Reading a nanobody interface on a bacterial UPF0102 protein

The starting design is a 121-residue nanobody modelled against the bacterial UPF0102 protein A2278_06070. All structures and outcomes here are computed, and none is measured.

Target: MPDTRGVGGLGEKIASDFLKKSGYRVIEKNFRSRYGEIDIIALDGQDIVFVEVKLRNNLSFGSGREAVSPAKQLRIIKSAVDYIKKKSLEGRNVRFDVIEVCGRRDTVEHIKSAFGSSRLYTL

Starting nanobody: QVQLQESGGGLVQPGGSLRLSCAASGRTSDDYDMSWFRQAPGKEREFVAVAILGIPLTFYADSVQGRFTVSRDDAKNTVYLQMNSLKPEDTAVYYCAILEQIGWNLIIVYWGQGTQVTVSS

Computed backbone of the complex, before any changes:
């Protein structure tokens, strides 16, 4: 059972610090649901941002940008829905971001709306 | 065990519309958050849309937002994807998917067989 708990903590800390410096408010880390785990949950103004953190190896030459698998995307989406229901956040816009972390340089690539977003209507 | 049946694909001109359907059967749970993915030739399968059961929440890939609408018929256990303003870039096999939790923390994603959408002049 391969479970790296996201990126082993260091990548998650780098990503969290990057988000805070970028004006996001990190509100939760390592949220667990029955479908899986969400690495970081943050606010970008009024938007709720669910973030998957990926660690690129130190020689990013050959790794390129590795997409989150469709199965993983579904697990993240269903976990996000559980979070939204638990925190009564149904009235907010939502998106799913990826942050790729290169451990060698503490550099990041932030891919906004990597596999989706939503605008919720208030009625 | 979940069974998924997609329908509604076909050939359409740019700017045209199609409506896809996906019917689910065999689930013992009421938790049917049905998703749409697509795979163009030579490309990886990518997320398109999902309708969430029980709340008015839908998610769309940025490339389809504003043009595609996902909706649900609870009586038929069916989700629809209304595709408007179709572009050649939308040409792909469209797949329905459901994530199911089975017992001992086993999580399985079930895929339909796909339906071809071709947007061509």
């Amino acid at each position: 059972m391969p479970d790296t708990r996201g990126v082993g903590g260091l990548g998650e800390k780098i990503a969290s610090d990057f988000l805070k410096k970028s004006g996001y408010r990190v509100i939760e880390k390592n949220f667990r649901s029955r479908y899986g785990e969400i690495d970081i949950i943050a606010l970008d103004g009024q938007d709720i941002v669910f973030v998957e953190v990926k660690l690129r190896n130190n020689l990013s030459f050959g790794s390129g940008r590795e997409a989150v698998s469709p199965a993983k995307q579904l697990r993240i989406i269903k976990s996000a829905v559980d979070y939204i229901k638990k925190k009564s956040l149904e009235g907010r816009n939502v998106r799913f971001d990826v942050i790729e972390v290169c451990g060698r340089r503490d550099t990041v690539e932030h891919i906004k709306s990597a596999f989706g977003s939503s605008r919720l209507y208030t009625l | 065990q979940v069974q998924l049946q997609e329908s509604g694909g076909g050939l359409v001109q740019p700017g045209g519309s199609l409506r896809l359907s996906c019917a689910a059967s065999g689930r013992t749970s009421d938790d049917y958050d049905m998703s749409w993915f697509r795979q163009a030739p030579g490309k990886e399968r990518e997320f398109v849309a999902v309708a969430i059961l029980g709340i008015p929440l839908t998610f769309y890939a940025d490339s389809v937002q504003g043009r595609f609408t996902v909706s649900r018929d609870d009586a038929k256990n069916t989700v629809y994807l209304q595709m408007n303003s179709l572009k050649p870039e939308d040409t792909a096999v469209y797949y329905c998917a459901i994530l199911e939790q089975i017992g001992w923390n086993l999580i399985i994603v079930y895929w339909g067989q796909g339906t071809q959408v071709t947007v061509s002049s």

Numbering runs sequentially along each chain, without an antibody scheme. The nanobody lies along the target helix running from Pro70 to Lys85. Its framework residues Phe37, Phe47 and Trp111 cover the target's Pro70, Leu74 and Ile77, while CDR2 reaches Val81 and the neighboring strands. CDR1 forms salt bridges with the target's Arg34 and Lys78, and CDR3 sits by Tyr35 and Arg75. Each trial mutates the parent, meaning the best design so far.

The first trial is T58Y in CDR2, where Thr58 makes a backbone hydrogen bond to the target's Ser118. Does T58Y strengthen the nanobody's predicted hold? Yes, and the variant becomes the parent. Tyr58 keeps that bond and adds no contact, while the binder's Gln101 leaves the target's Arg34. The contacts do not explain the gain.

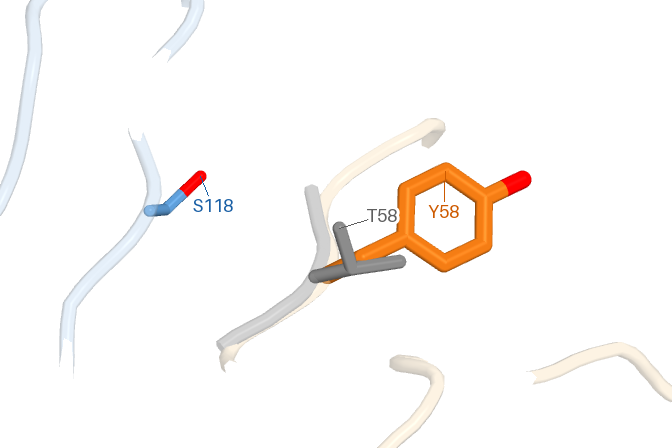
T58Y beside the target's Ser118, with the old side chain gray, the new one orange and target residues blue. Each close-up shows one of several predicted models, with close polar atoms joined by dashes; some don't hold up in repeat predictions, and the text doesn't count them.

The next trial combines D31I, Y58F and L99F. In the parent, Asp31 grazes the target's Arg34, Tyr58 bonds to Ser118, and Leu99 in CDR3 rests against Tyr35, Leu74, Arg75 and Lys78. Weaker or stronger, with these mutations? Much weaker by prediction, with no reliable placement on the target. Removing an acid near basic residues may hurt, but the three effects cannot be separated.

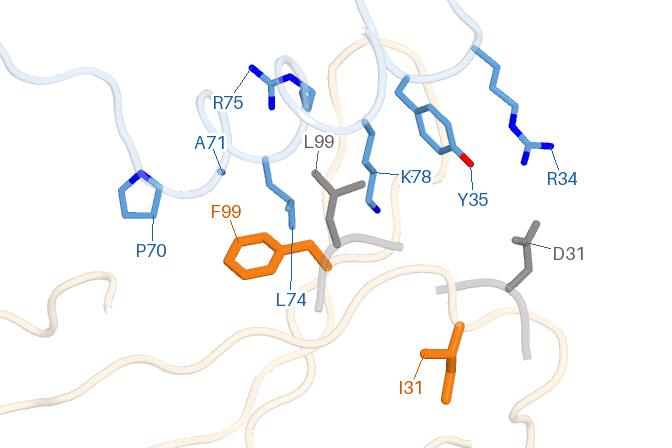
L99F and D31I with target residues including Arg34, Tyr35, Leu74, Arg75 and Lys78.

Consider D33A, Y58W and I107F. Asp33 in CDR1 pairs with the target's Lys78, Tyr58 bonds to Ser118, and Ile107 in CDR3 touches Tyr35 and Arg75. Does this variant improve predicted binding? No, it is a large regression, and its position is uncertain. Alanine cannot form the salt bridge, a plausible cost, though either larger ring could also contribute.

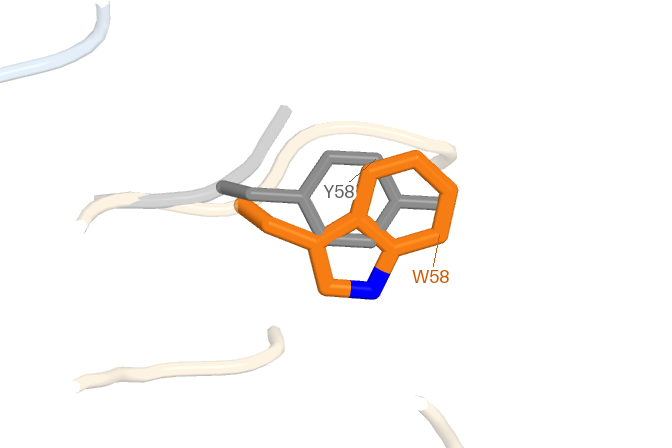
Y58W overlaid on the parent's pose, with no target residue near enough to draw.

D33E comes with I52W and I55W. Asp33 pairs with the target's Lys78, while Ile52 and Ile55 in CDR2 lean on Val81 and Lys85, respectively. Would one anticipate weaker binding than the parent's? Yes, far weaker binding is predicted, without a dependable pose. Glutamate preserves the charge, so suspicion falls on the tryptophans, which may be too bulky against the helix.

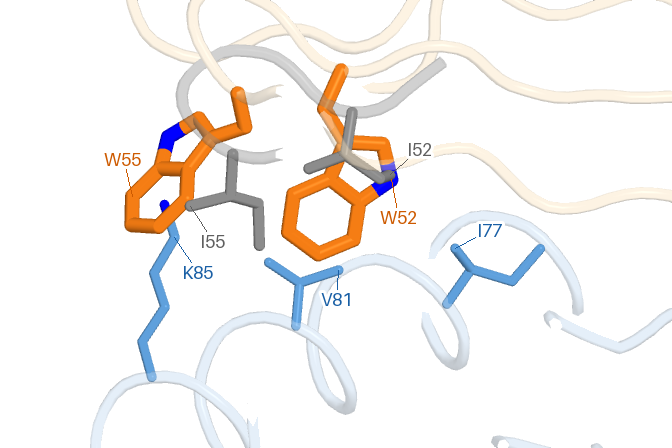
I55W and I52W overlaid on the parent's pose, near the target's Ile77, Val81 and Lys85.

Now take L53I, F59L and L99P. Leu53 brushes the target's Lys85, and Leu99 lies against Tyr35, Leu74, Arg75 and Lys78. Phe59 in CDR2 covers a patch formed by the target's Ile77, Val81, Val94, Phe96, Ser117 and Ser118. Do these mutations strengthen the hold? No, predicted binding falls sharply, and no convincing complex emerges. Leucine may underfill the largely hydrophobic patch, and proline may distort the base of CDR3, but neither is tested alone.

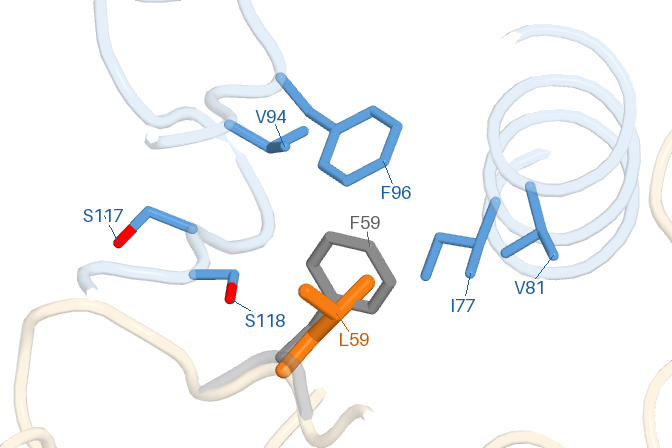
F59L overlaid on the parent's pose, among the target's Ile77, Val81, Val94 and Phe96.

Y32D and S35R alter CDR1, where Tyr32 only skims the target's Lys78 and Ser35 only skims Leu74. Is the binder weaker or stronger with this pair? Far weaker in the prediction, with its placement unresolved. A long, charged arginine may fit poorly beside the target's hydrophobic Leu74, or Tyr32 may be needed to support its own loop.

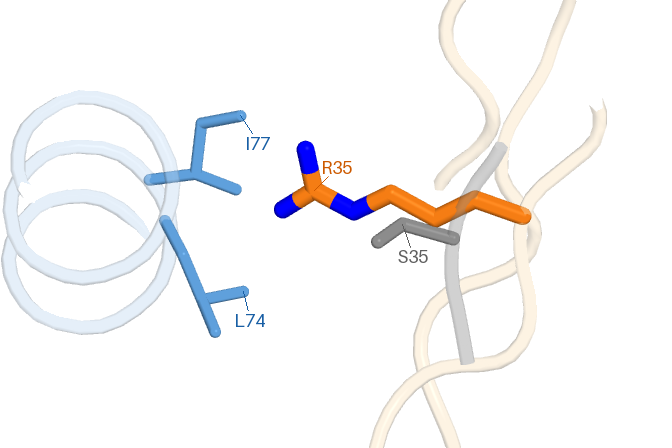
S35R near the target's Leu74 and Ile77.

Another trial joins G54L, L57R and I107D. Gly54 has no consistent target contact, Leu57 lightly touches the target's Val81, Ile84 and Ser118, and Ile107 rests on Tyr35 and Arg75. Is this variant an improvement? Yes, predicted binding improves, and all three mutations carry forward.

Leu54 now lies against the target's Val81 and Lys85. Arg57 hydrogen-bonds to the backbone of the target's Glu90, Arg92 and Ser118, also bonding to the Ser118 side chain and touching Leu120. Asp107 forms a salt bridge with the target's Arg75. Nearby, the binder's Val50 and Ile52 gain contact with Ile77, though its Leu99 loses Lys78. Each mutation plausibly suits its surroundings: leucine covers a nonpolar surface, arginine offers donors to backbone oxygens, and aspartate meets a positive charge. The credit belongs to the set.

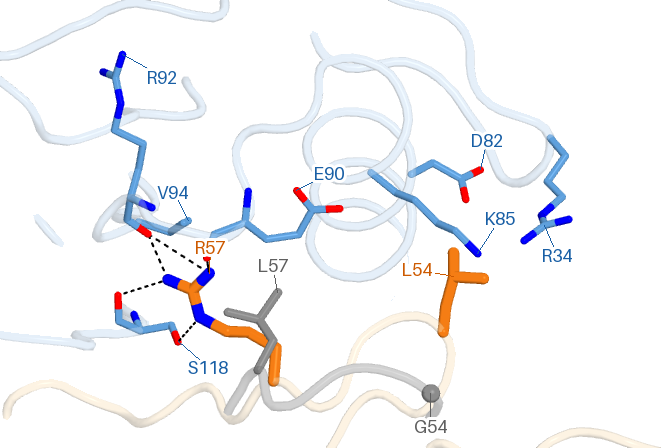
L57R and G54L with target residues including Lys85, Glu90, Arg92 and Ser118.

On this parent come D31N, I52W and D107L. Asp31 just reaches the target's Lys78, Ile52 sits on Ile77 and Val81, and Asp107 pairs with Arg75. Should the variant be expected to bind less well? Yes, much less well, and the model cannot place it reliably. Two acids facing basic residues disappear. Tryptophan at 52 also features in a second steep decline, which suggests crowding without proving it.

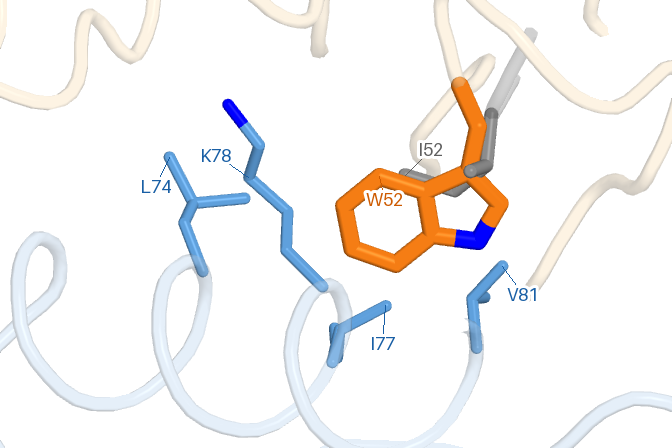
I52W overlaid on the parent's pose, near the target's Leu74, Ile77, Lys78 and Val81.

D33K and L54D change Asp33, the partner of the target's Lys78, and Leu54, which covers Val81 and Lys85. Does the pair tighten the predicted hold? No, it greatly weakens it and leaves the pose in doubt. Lysine at 33 would face another lysine, probably turning attraction into repulsion, although the accompanying loss of leucine prevents a firm assignment.

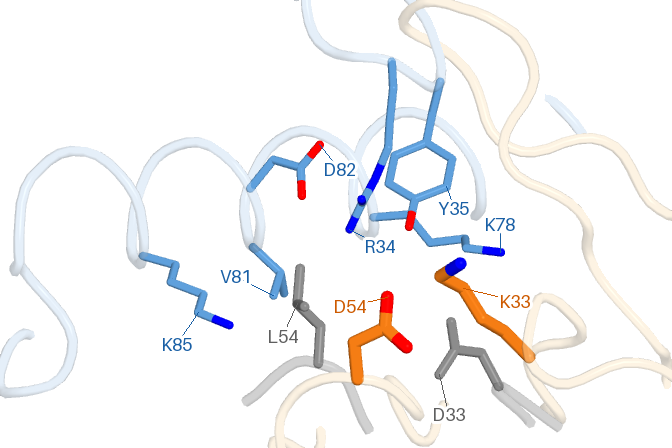
L54D and D33K overlaid on the parent's pose, near the target's Arg34, Lys78, Val81, Asp82 and Lys85.

D33E returns, this time with L99Y. Asp33 pairs with the target's Lys78, and Leu99 touches Ala71, Leu74 and Arg75. Weaker or stronger? Neither: predicted binding is about the same, and the parent stays. Glu33 retains the salt bridge, and Tyr99 lies against the target's Leu74, Arg75 and Lys78. Charge seems to matter more than length at 33. Position 99 can evidently hold a ring, so the earlier decline involving L99F cannot simply be blamed on bulk.

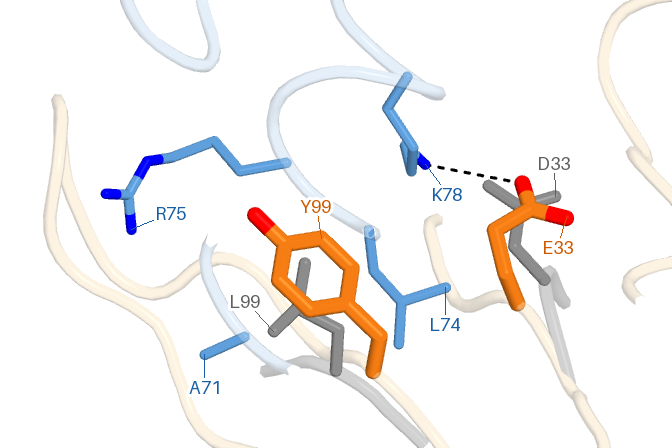
L99Y and D33E with the target's Ala71, Leu74, Arg75 and Lys78.

Next are D33F and N105S. Asp33 forms its salt bridge with the target's Lys78. Asn105 in CDR3 makes a backbone-to-backbone hydrogen bond with the target's Tyr35, touches Gly36 and hydrogen-bonds to Arg75. Does this variant improve on the parent? No, a large regression is predicted, with no trustworthy pose. Every variant lacking an acid at 33 has fared badly, though always with other mutations. Here the shorter serine may also fail to reach the target's Arg75.

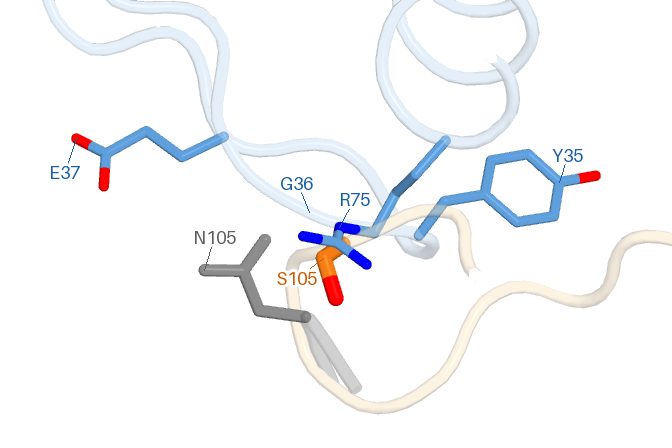
N105S overlaid on the parent's pose, near the target's Tyr35, Gly36, Glu37 and Arg75.

L54D is now paired with Q101S. Leu54 covers the target's Val81 and Lys85, while Gln101 hydrogen-bonds to the backbone of Arg34 and Tyr35 and rests on Tyr35. Would one anticipate weaker binding? No, comparable binding is predicted, and the parent is retained. Asp54 gains a salt bridge with the target's Arg34 but sits near the like-charged Asp82, and Ser101 only brushes Tyr35. Gains and losses may cancel. Since aspartate is tolerated at 54 here, D33K becomes the likelier cause of the earlier decline.

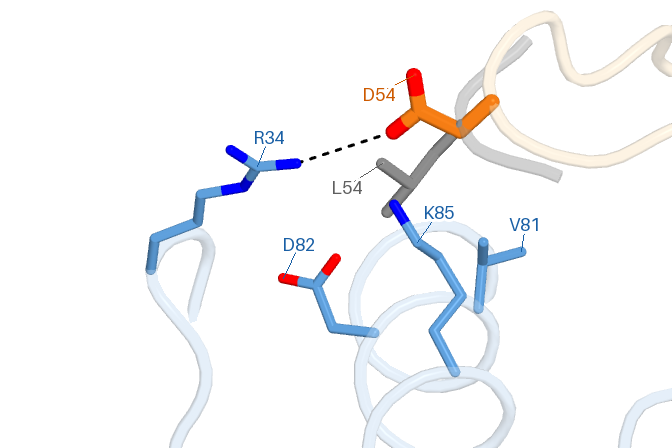
L54D among the target's Arg34, Val81, Asp82 and Lys85.

Consider I55L with I108S. Ile55 touches the target's Val81, Lys85 and Glu90, whereas Ile108 in CDR3 has no regular target contact. Do they strengthen predicted binding? Yes, and both enter the parent. Leu55 keeps Val81 and Lys85, and Ser108 stays clear of the target. The binder's Phe59 regains the target's Ser117, while its Gln101 and Trp104 lose contacts with the loop from Arg32 to Tyr35. Leucine may fit the helix better, or serine may alter how CDR3 sits, but the contacts offer no clear explanation.

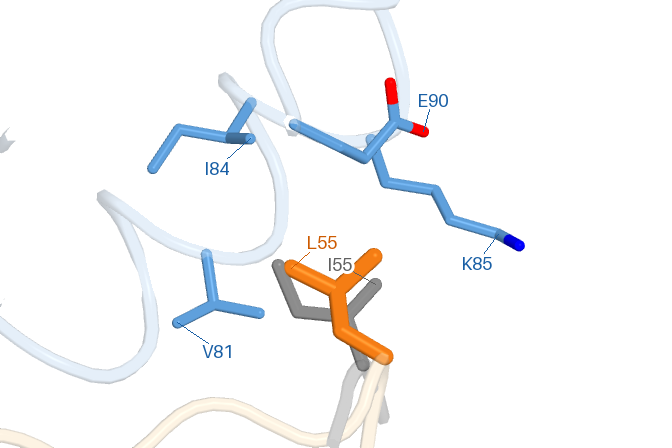
I55L with the target's Val81, Ile84, Lys85 and Glu90.

Q101L and L106P change CDR3 residues that have no persistent target contact in this parent. Is the result weaker or stronger? Neither, by prediction, so the parent is unchanged. Leu101 settles against the target's Tyr35, Pro106 grazes Arg75, and the binder's Asp62 gains a salt bridge with Arg119. These contacts may be too peripheral to add much.

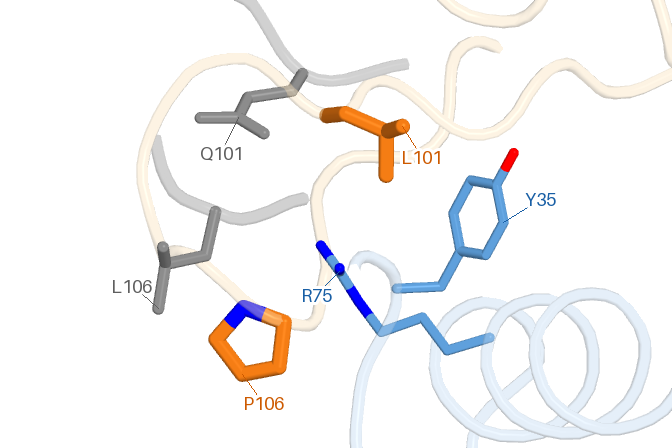
Q101L and L106P near the target's Tyr35 and Arg75.

L55V shortens Leu55, which lies against the target's Val81 and Lys85. Is this variant an improvement? No, it is a large predicted regression. Val55 still touches both residues, but its neighbors lose contacts: Ile52 with the target's Ile77, Leu54 with Val81, and Arg57 with the Ser118 backbone. This mutation stands alone, so the effect is its own. The shorter side chain probably changes how the whole CDR2 loop seats.

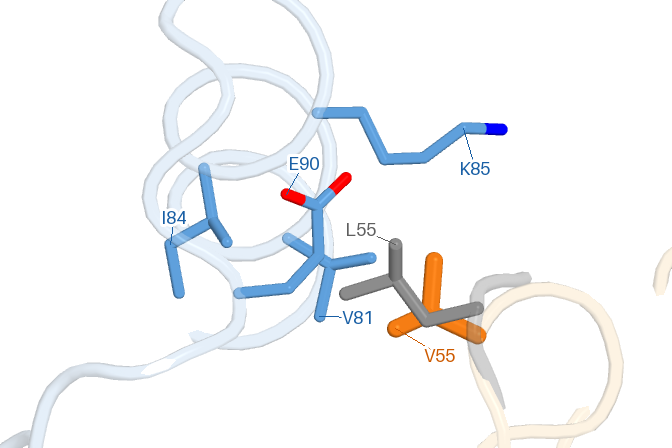
L55V with the target's Val81, Ile84, Lys85 and Glu90.

The best design overall carries G54L, I55L, L57R, T58Y, I107D and I108S. It is predicted to bind far better than the start, with a confidently modelled interface.

Final nanobody: QVQLQESGGGLVQPGGSLRLSCAASGRTSDDYDMSWFRQAPGKEREFVAVAILLLPRYFYADSVQGRFTVSRDDAKNTVYLQMNSLKPEDTAVYYCAILEQIGWNLDSVYWGQGTQVTVSS

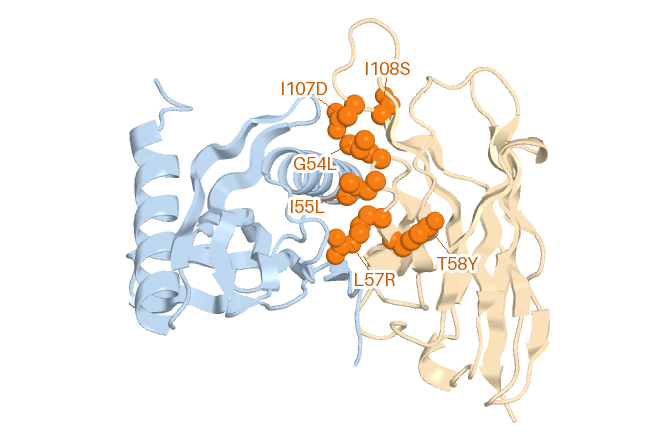
The final complex, with the target pale blue, the binder pale orange and side chains that differ from the start as orange spheres.

The predictions favor a hydrophobic center on this target. The binder's Phe59 covers the patch around the target's Ile77, Val81, Val94 and Phe96, while its Phe37, Phe47, Leu99 and Trp111 continue along the helix. Medium aliphatic side chains suit binder positions 52 and 55, with leucine favored at 55. Position 54 accepts leucine or aspartate, and 99 accepts leucine or tyrosine.

Around that center, the predictions favor an acid at binder position 33 for the target's Lys78, aspartate at 107 for Arg75, and arginine at 57 for the backbone near Glu90, Arg92 and Ser118. They also favor tyrosine at 58, for reasons the contacts leave open. Valine at 55 is the clearest thing to avoid. Losing the acid at 33, placing tryptophan at 52 or arginine at 35, and shrinking Phe59 also look unfavorable, though that evidence comes only from combined mutations.